# Antibody variants against a Myxococcia Roadblock/LC7 domain-containing protein

Target, a Roadblock/LC7 domain-containing protein from Myxococcia: MQIADVSASDRRNRRSDDLATALRFLLAAQRDRAGLTHLILADSEGMLIAWDGDAAECEELAAYAPFIARGEGYVLDSRRLAGVSVHTFKVRNDEELLLLLRGPGEADSLASTLLSSIEGVARILAR

Starting Fv, with heavy (HC) and light (LC) chains each numbered sequentially: VH: QVQLLESGAELARPGASVKLSCKASGYTSTSKTRQWVRQRPGQGLEWIGAINPLYGTTRYSQKFKGKATLTADTSSSTASMQLSSLASEDSAVYYCARFPPDGDYWGQGTSVTVSS VL: DIQMTQSPSSLSASLGGKVTITCKANQDISILFAWYQHKPGKGPRLLIYYLFKLGSGISSRFSGSGSGRDYSFSISNLEPEDAATYYCLQRSKTSKTFGGGTKLEIK

Modelled complex:
Amino acid sequence: MQIADVSASDRRNRRSDDLATALRFLLAAQRDRAGLTHLILADSEGMLIAWDGDAAECEELAAYAPFIARGEGYVLDSRRLAGVSVHTFKVRNDEELLLLLRGPGEADSLASTLLSSIEGVARILAR
Amino acid sequence: QVQLLESGAELARPGASVKLSCKASGYTSTSKTRQWVRQRPGQGLEWIGAINPLYGTTRYSQKFKGKATLTADTSSSTASMQLSSLASEDSAVYYCARFPPDGDYWGQGTSVTVSS
Amino acid sequence: DIQMTQSPSSLSASLGGKVTITCKANQDISILFAWYQHKPGKGPRLLIYYLFKLGSGISSRFSGSGSGRDYSFSISNLEPEDAATYYCLQRSKTSKTFGGGTKLEIK
């Protein structure tokens, strides 16, 4: 009987799938709890990592996120930015990530949701 | 100084598959999104897709769905693209790259030639 | 995917002159738009990103503008080294699209 070694790449791929699932569940729970229309995690280039909300709208918002995060959102149509906030935070290996929130809410409630979401993302990625 | 080092030229028969690689050197972060672009002889640049190597998230041009499969291994700082069901139209130079704001870095290009 | 129609496909111009190249999208896009220069035997080089921002070390002879579906790129005070093929790239979605390219010759 030949026993095949599971490569580091194979183990990492399975761990990556588990992380993606955990991130999706976290974002769904936070979006629902806070009454948001969109909650999006993207990398610094605007590549979607995980999201909850309308898929087409999330893809578009993620592409804008790096621009908005750099304070350059003022050149976009203000209707596209209604209810949108983008927050930059660092995770392992000093990777910068973008969290985009869209929806109604008071500033204090959105700040709490932001903090909880960032802490959850960081916890999941530390696994 | 950041470099993207691509694998060597490939010669393949129609219907075969090849796997191209793109290794990042000269930096410590393996998490930045890698882009893939091709240029067929006498043609313009075509965006194929992108992968975030840390999370495995991919996006593909509609044209290349089913043709290209992107993977990455952060421990080796290597992103890979498998091209399947090769046809003569797939003969091209294939680039890996990083786009702004993650920089403007391009590999040297990998030539793929598909012939019978 | 968004389709980009770039024109003209080729262009000839004199030293010291000015050229303008256009890209038209098949749907509304925004300032998430870039212009690249590509010379034979070299990798592409970023000239302009986010519609009008110059890349690192890029001359102010290069400029970009546009809105909606119509975008343009200009090179002023043409120099011999400007002979190249130029491409637009739309990035308004995570899926990206290059224009078909414009080959510029300096006569």

All structures and outcomes here are computed predictions, and none has been tested experimentally.

## 1. HC I51N and LC K93E

With HC I51N and LC K93E, the modelled interaction is weaker than in the starting design. Both original residues are marginal to the interface: HC I51, in CDR-H2, grazes target M47, and LC K93, in CDR-L3, grazes target A63. The variant has no reliable placement on the target. A glutamate near target E59 and E60 could be repelled, and asparagine could disturb the packing beneath CDR-H2, but the two effects cannot be separated.

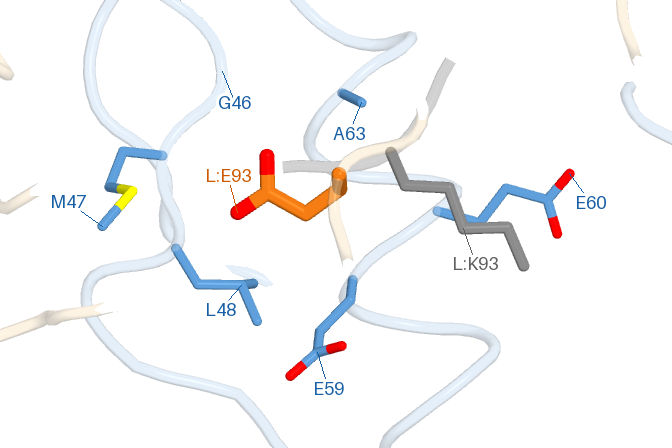
LC K93E with target M47, E59, E60 and A63, showing the old side chain in gray, the new one in orange and target residues in blue. Only one of the repeated predictions is pictured each time, with dashes for its possible hydrogen bonds; a bond that most other predictions lack is treated as absent in the text.

## 2. HC P100F

HC P100F, in CDR-H3, weakens the modelled interaction. The proline only brushes target E45, yet with phenylalanine the complex is no longer predicted with confidence. So small a contact hardly explains that. More likely the loop depends on proline's constrained backbone or has no room for an aromatic ring.

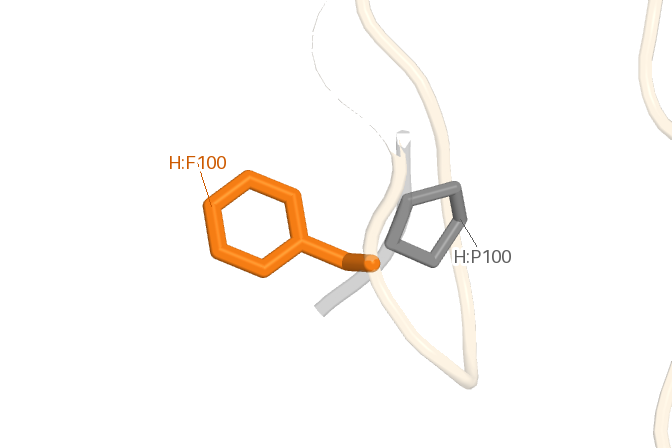
HC P100F, with no target residue near enough to be drawn.

## 3. LC S30D and LC T94F

Together, LC S30D and LC T94F make the modelled interaction stronger. In CDR-L1, the aspartate keeps the serine's packing against target Y64 and adds a salt bridge to target R80. In CDR-L3, the phenylalanine gives up the threonine's hydrogen bond to target E59 but still lies against that residue.

The interface also shifts elsewhere. Target E45 gains a salt bridge with HC R98 while losing its bonds to LC R91 and HC Q35, and HC T33 and A50 settle onto target M47. The charge pairing at R80 is an appealing explanation, though neither change is tested alone. Both are carried forward in the best design so far.

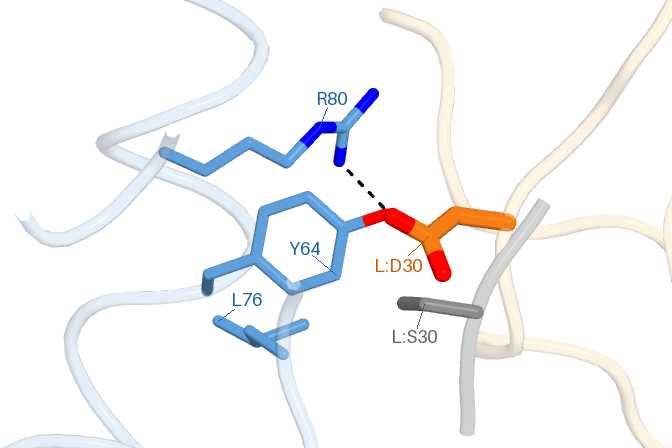
LC S30D with target Y64, L76 and R80.

## 4. HC K32S and LC K93R

The variant carrying HC K32S and LC K93R has a weaker modelled interaction than the best design so far. HC K32, in CDR-H1, hydrogen-bonds to target S44 and packs against E45, whereas the shorter serine makes only glancing contacts. Its neighbour HC S31 also loses a hydrogen bond to target E95.

LC K93 forms a salt bridge with target E60 in the best design so far. Arginine preserves it but brings positive charge close to target R80. Either change could be responsible.

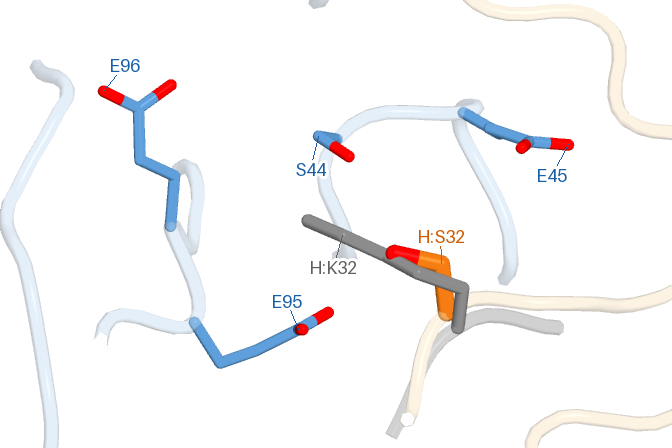
HC K32S with target S44, E45, E95 and E96.

## 5. HC R59Y and HC D102L

Combining HC R59Y with HC D102L makes the modelled interaction much weaker. HC R59, in CDR-H2, lies against target M47 and forms a salt bridge with E59, which tyrosine cannot do. HC D102, in CDR-H3, is at the edge of contact with target R70, and leucine removes a complementary charge there. Those losses are plausible causes, but the model offers no trustworthy arrangement in which to check them.

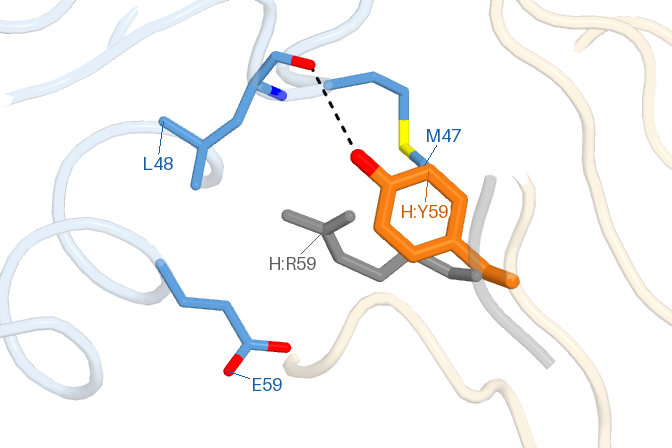
HC R59Y with target M47, L48 and E59.

## 6. HC T33I and HC L54F

The modelled interaction falls off sharply with HC T33I and HC L54F. HC T33, in CDR-H1, hydrogen-bonds to target D43 and packs on M47. Isoleucine is similarly branched but has no hydroxyl, so it may leave the aspartate short of a partner. HC L54, in CDR-H2, only skims target S16 and R92. The variant's placement is uncertain, so crowding by the phenylalanine remains possible too.

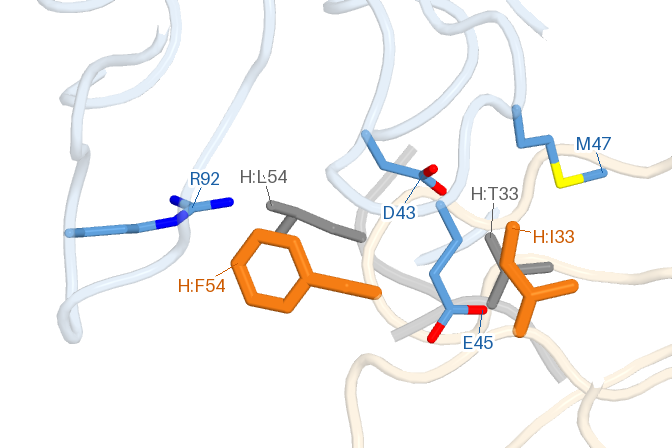
HC T33I and HC L54F with target D43, E45, M47 and R92.

## 7. HC G56S and LC K93Y

HC G56S paired with LC K93Y leaves the modelled interaction far weaker, without a convincing docked structure. Tyrosine cannot replace the salt bridge from LC K93 to target E60. HC G56 has little contact beyond a brush with target S16, but glycine allows backbone angles that serine tolerates poorly, so the CDR-H2 turn may suffer as well.

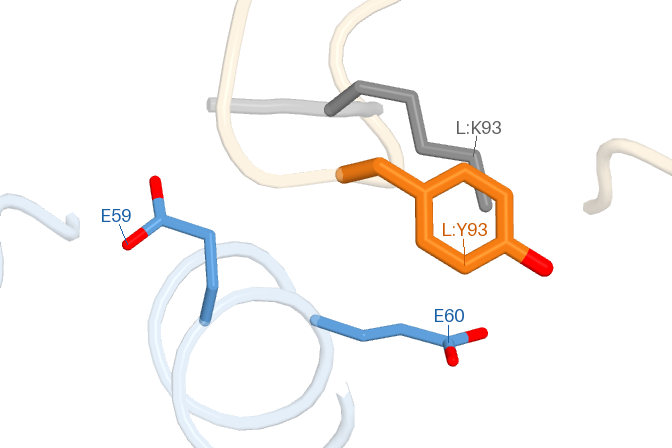
LC K93Y with target E59 and E60.

## 8. HC Y55R and LC L51I

A large weakening of the modelled interaction follows HC Y55R and LC L51I. HC Y55, in CDR-H2, packs against target I49, L97 and L125 and makes a backbone hydrogen bond with S16. Arginine would put a charge on this hydrophobic patch, which seems the likelier problem. However, LC L51, in CDR-L2, packs on target V75, and isoleucine's different branching could matter. The prediction is too uncertain to locate either new side chain.

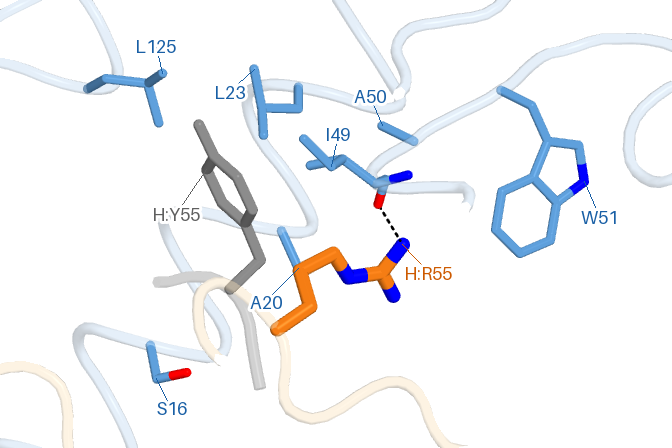
HC Y55R with target S16, A20, L23, I49 and L125.

## 9. HC P100L

On its own, HC P100L greatly weakens the modelled interaction. In the best design so far, the proline packs against target E45. With leucine, as with phenylalanine earlier, the model cannot settle on a complex. A hydrophobic side chain is evidently not enough, which again points to proline's compact shape or its hold on the CDR-H3 backbone.

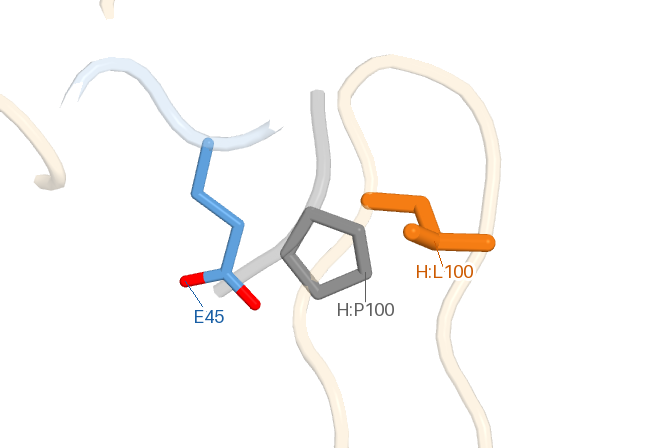
HC P100L with target E45.

## 10. HC R59Y and HC P100Q

With HC R59Y and HC P100Q, the modelled interaction is again much weaker. The variant gives up both the arginine that pairs with target E59 and the proline resting on target E45, and it has no dependable binding geometry. Since replacing P100 can be damaging by itself, this says little more about R59.

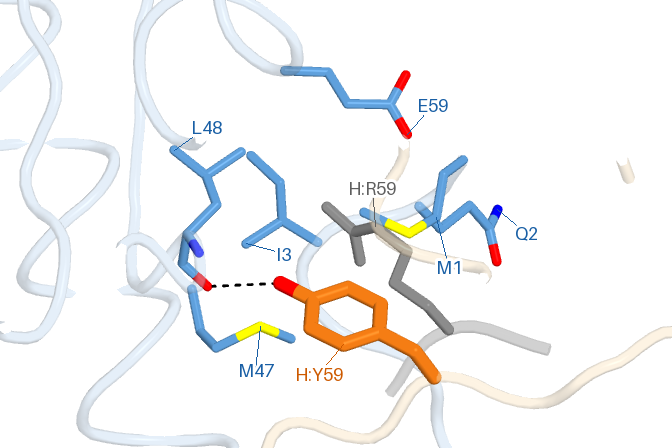
HC R59Y with target M47, L48 and E59.

## 11. HC K32S

HC K32S alone gives a weaker modelled interaction. The lysine's hydrogen bond to target S44 disappears, and its packing on E45 dwindles to a light touch. Elsewhere, HC D102 gains a salt bridge to target R70, while LC L51 leaves target V75. This acidic loop of the target seems to suit a long, positive side chain. The serine could also account for the result in variant 4, leaving the effect of LC K93R open.

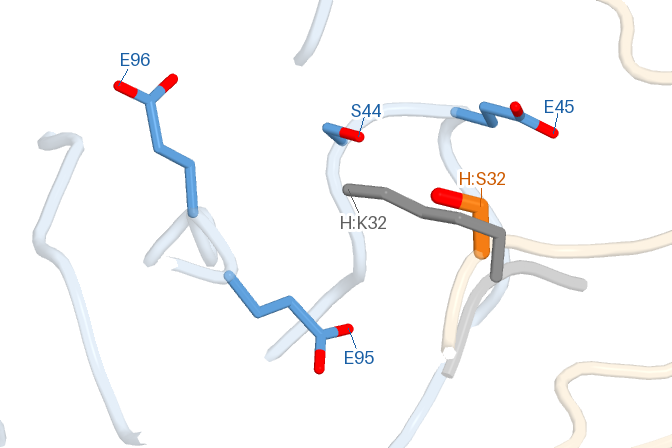
HC K32S with target S44, E45, E95 and E96.

## 12. HC P100N and LC L32Y

The pair HC P100N and LC L32Y weakens the modelled interaction considerably, and no credible complex emerges. LC L32, in CDR-L1, fits against A63, Y64 and F67 on a target helix, where tyrosine may be too large. But the proline against target E45 is also gone, so the tyrosine cannot be judged separately.

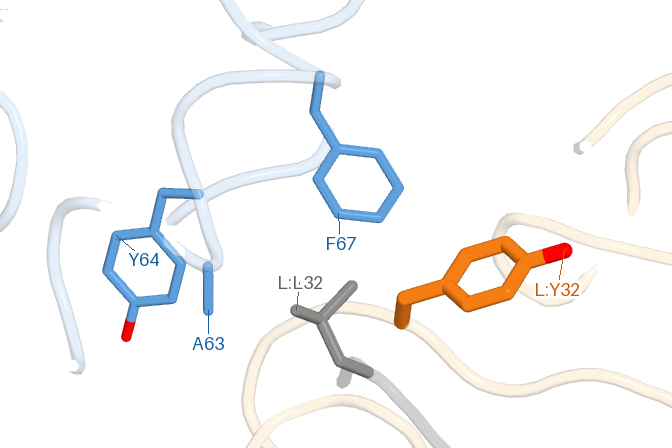
LC L32Y with target A63, Y64 and F67.

## 13. HC Y55L

HC Y55L makes the modelled interaction much stronger. Leucine keeps the tyrosine's contact with target I49, drops those with S16, L97 and L125, and packs instead against L19 and A20 on a target helix. CDR-H1 gains backbone hydrogen bonds, from HC T30 and S31 to target E95 and from HC T33 to target D43, although HC A50 loses target M47 and LC L51 loses V75.

The smaller aliphatic side chain probably fits the hydrophobic patch better and lets the neighbouring loop seat more closely. The change joins LC S30D and T94F in the best design so far.

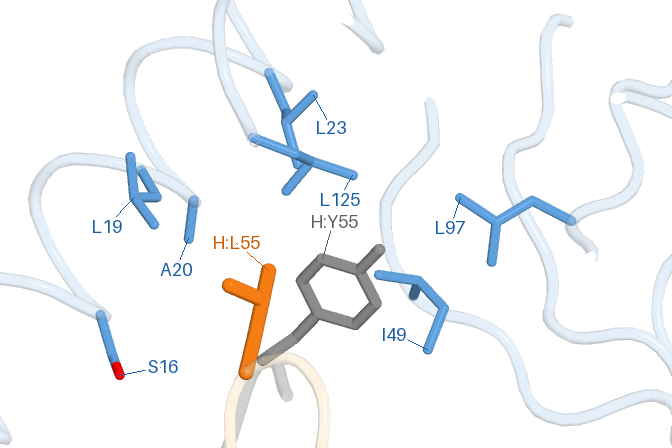
HC Y55L with target S16, L19, A20, I49, L97 and L125.

## 14. HC F99L and LC D30Y

The modelled interaction gets weaker with HC F99L and LC D30Y. At HC 99, in CDR-H3, either side chain only grazes target E45. At LC 30, tyrosine packs on target Y64 and R80 and removes a like-charge approach to E60, but it loses the aspartate's hydrogen bond to Y64 and salt bridge to R80. HC T33 and N52 also slip off target M47. The lost polar contacts may outweigh the new packing, though HC F99L could contribute by altering loop support.

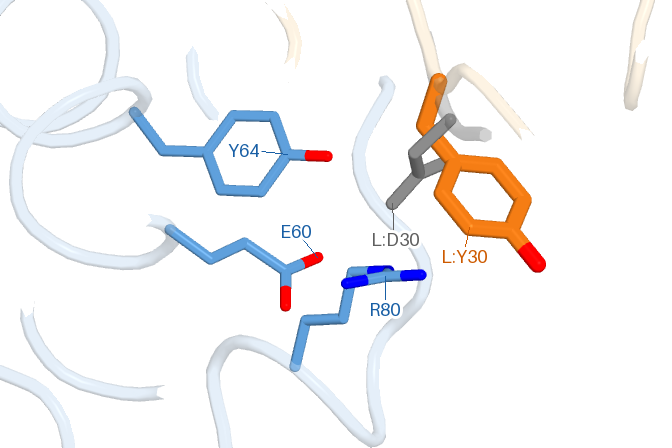
LC D30Y with target E60, Y64 and R80.

## The best design and what the target favors

Variant 13 is best overall. It carries HC Y55L, LC S30D and LC T94F, and its modelled interaction is much stronger than at the start, with a confidently predicted interface.

Final sequence: VH: QVQLLESGAELARPGASVKLSCKASGYTSTSKTRQWVRQRPGQGLEWIGAINPLLGTTRYSQKFKGKATLTADTSSSTASMQLSSLASEDSAVYYCARFPPDGDYWGQGTSVTVSS VL: DIQMTQSPSSLSASLGGKVTITCKANQDIDILFAWYQHKPGKGPRLLIYYLFKLGSGISSRFSGSGSGRDYSFSISNLEPEDAATYYCLQRSKFSKTFGGGTKLEIK

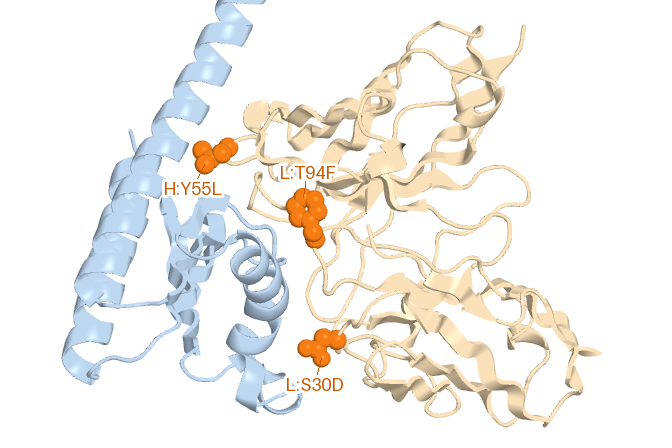
The final complex, with the target in pale blue, the binder in pale orange and side chains that differ from the start as orange spheres.

The predictions most clearly favor leucine at HC 55 against target L19, A20 and I49, proline at HC 100 against target E45, and lysine at HC 32 beside target S44. Each is supported by a single change.

The evidence elsewhere comes from paired changes and modelled contacts. It favors hydrogen-bonding side chains at HC 33 and 52 for target D43, and arginines at HC 98 and 59 for target E45 and E59. Aspartates at LC 30 and HC 102 complement target R80 and R70. LC I31, L32, Y49 and Y50 supply hydrophobic packing across target A63, Y64, F67 and V75, while LC F94 rests on target E59.

The predictions argue against replacing HC P100 or shortening HC K32 to serine. More tentatively, they discourage putting a charge at HC 55, removing the positive charge at LC 93, or trading the polar contacts at HC 33, HC 59 and LC 30 for hydrophobic bulk.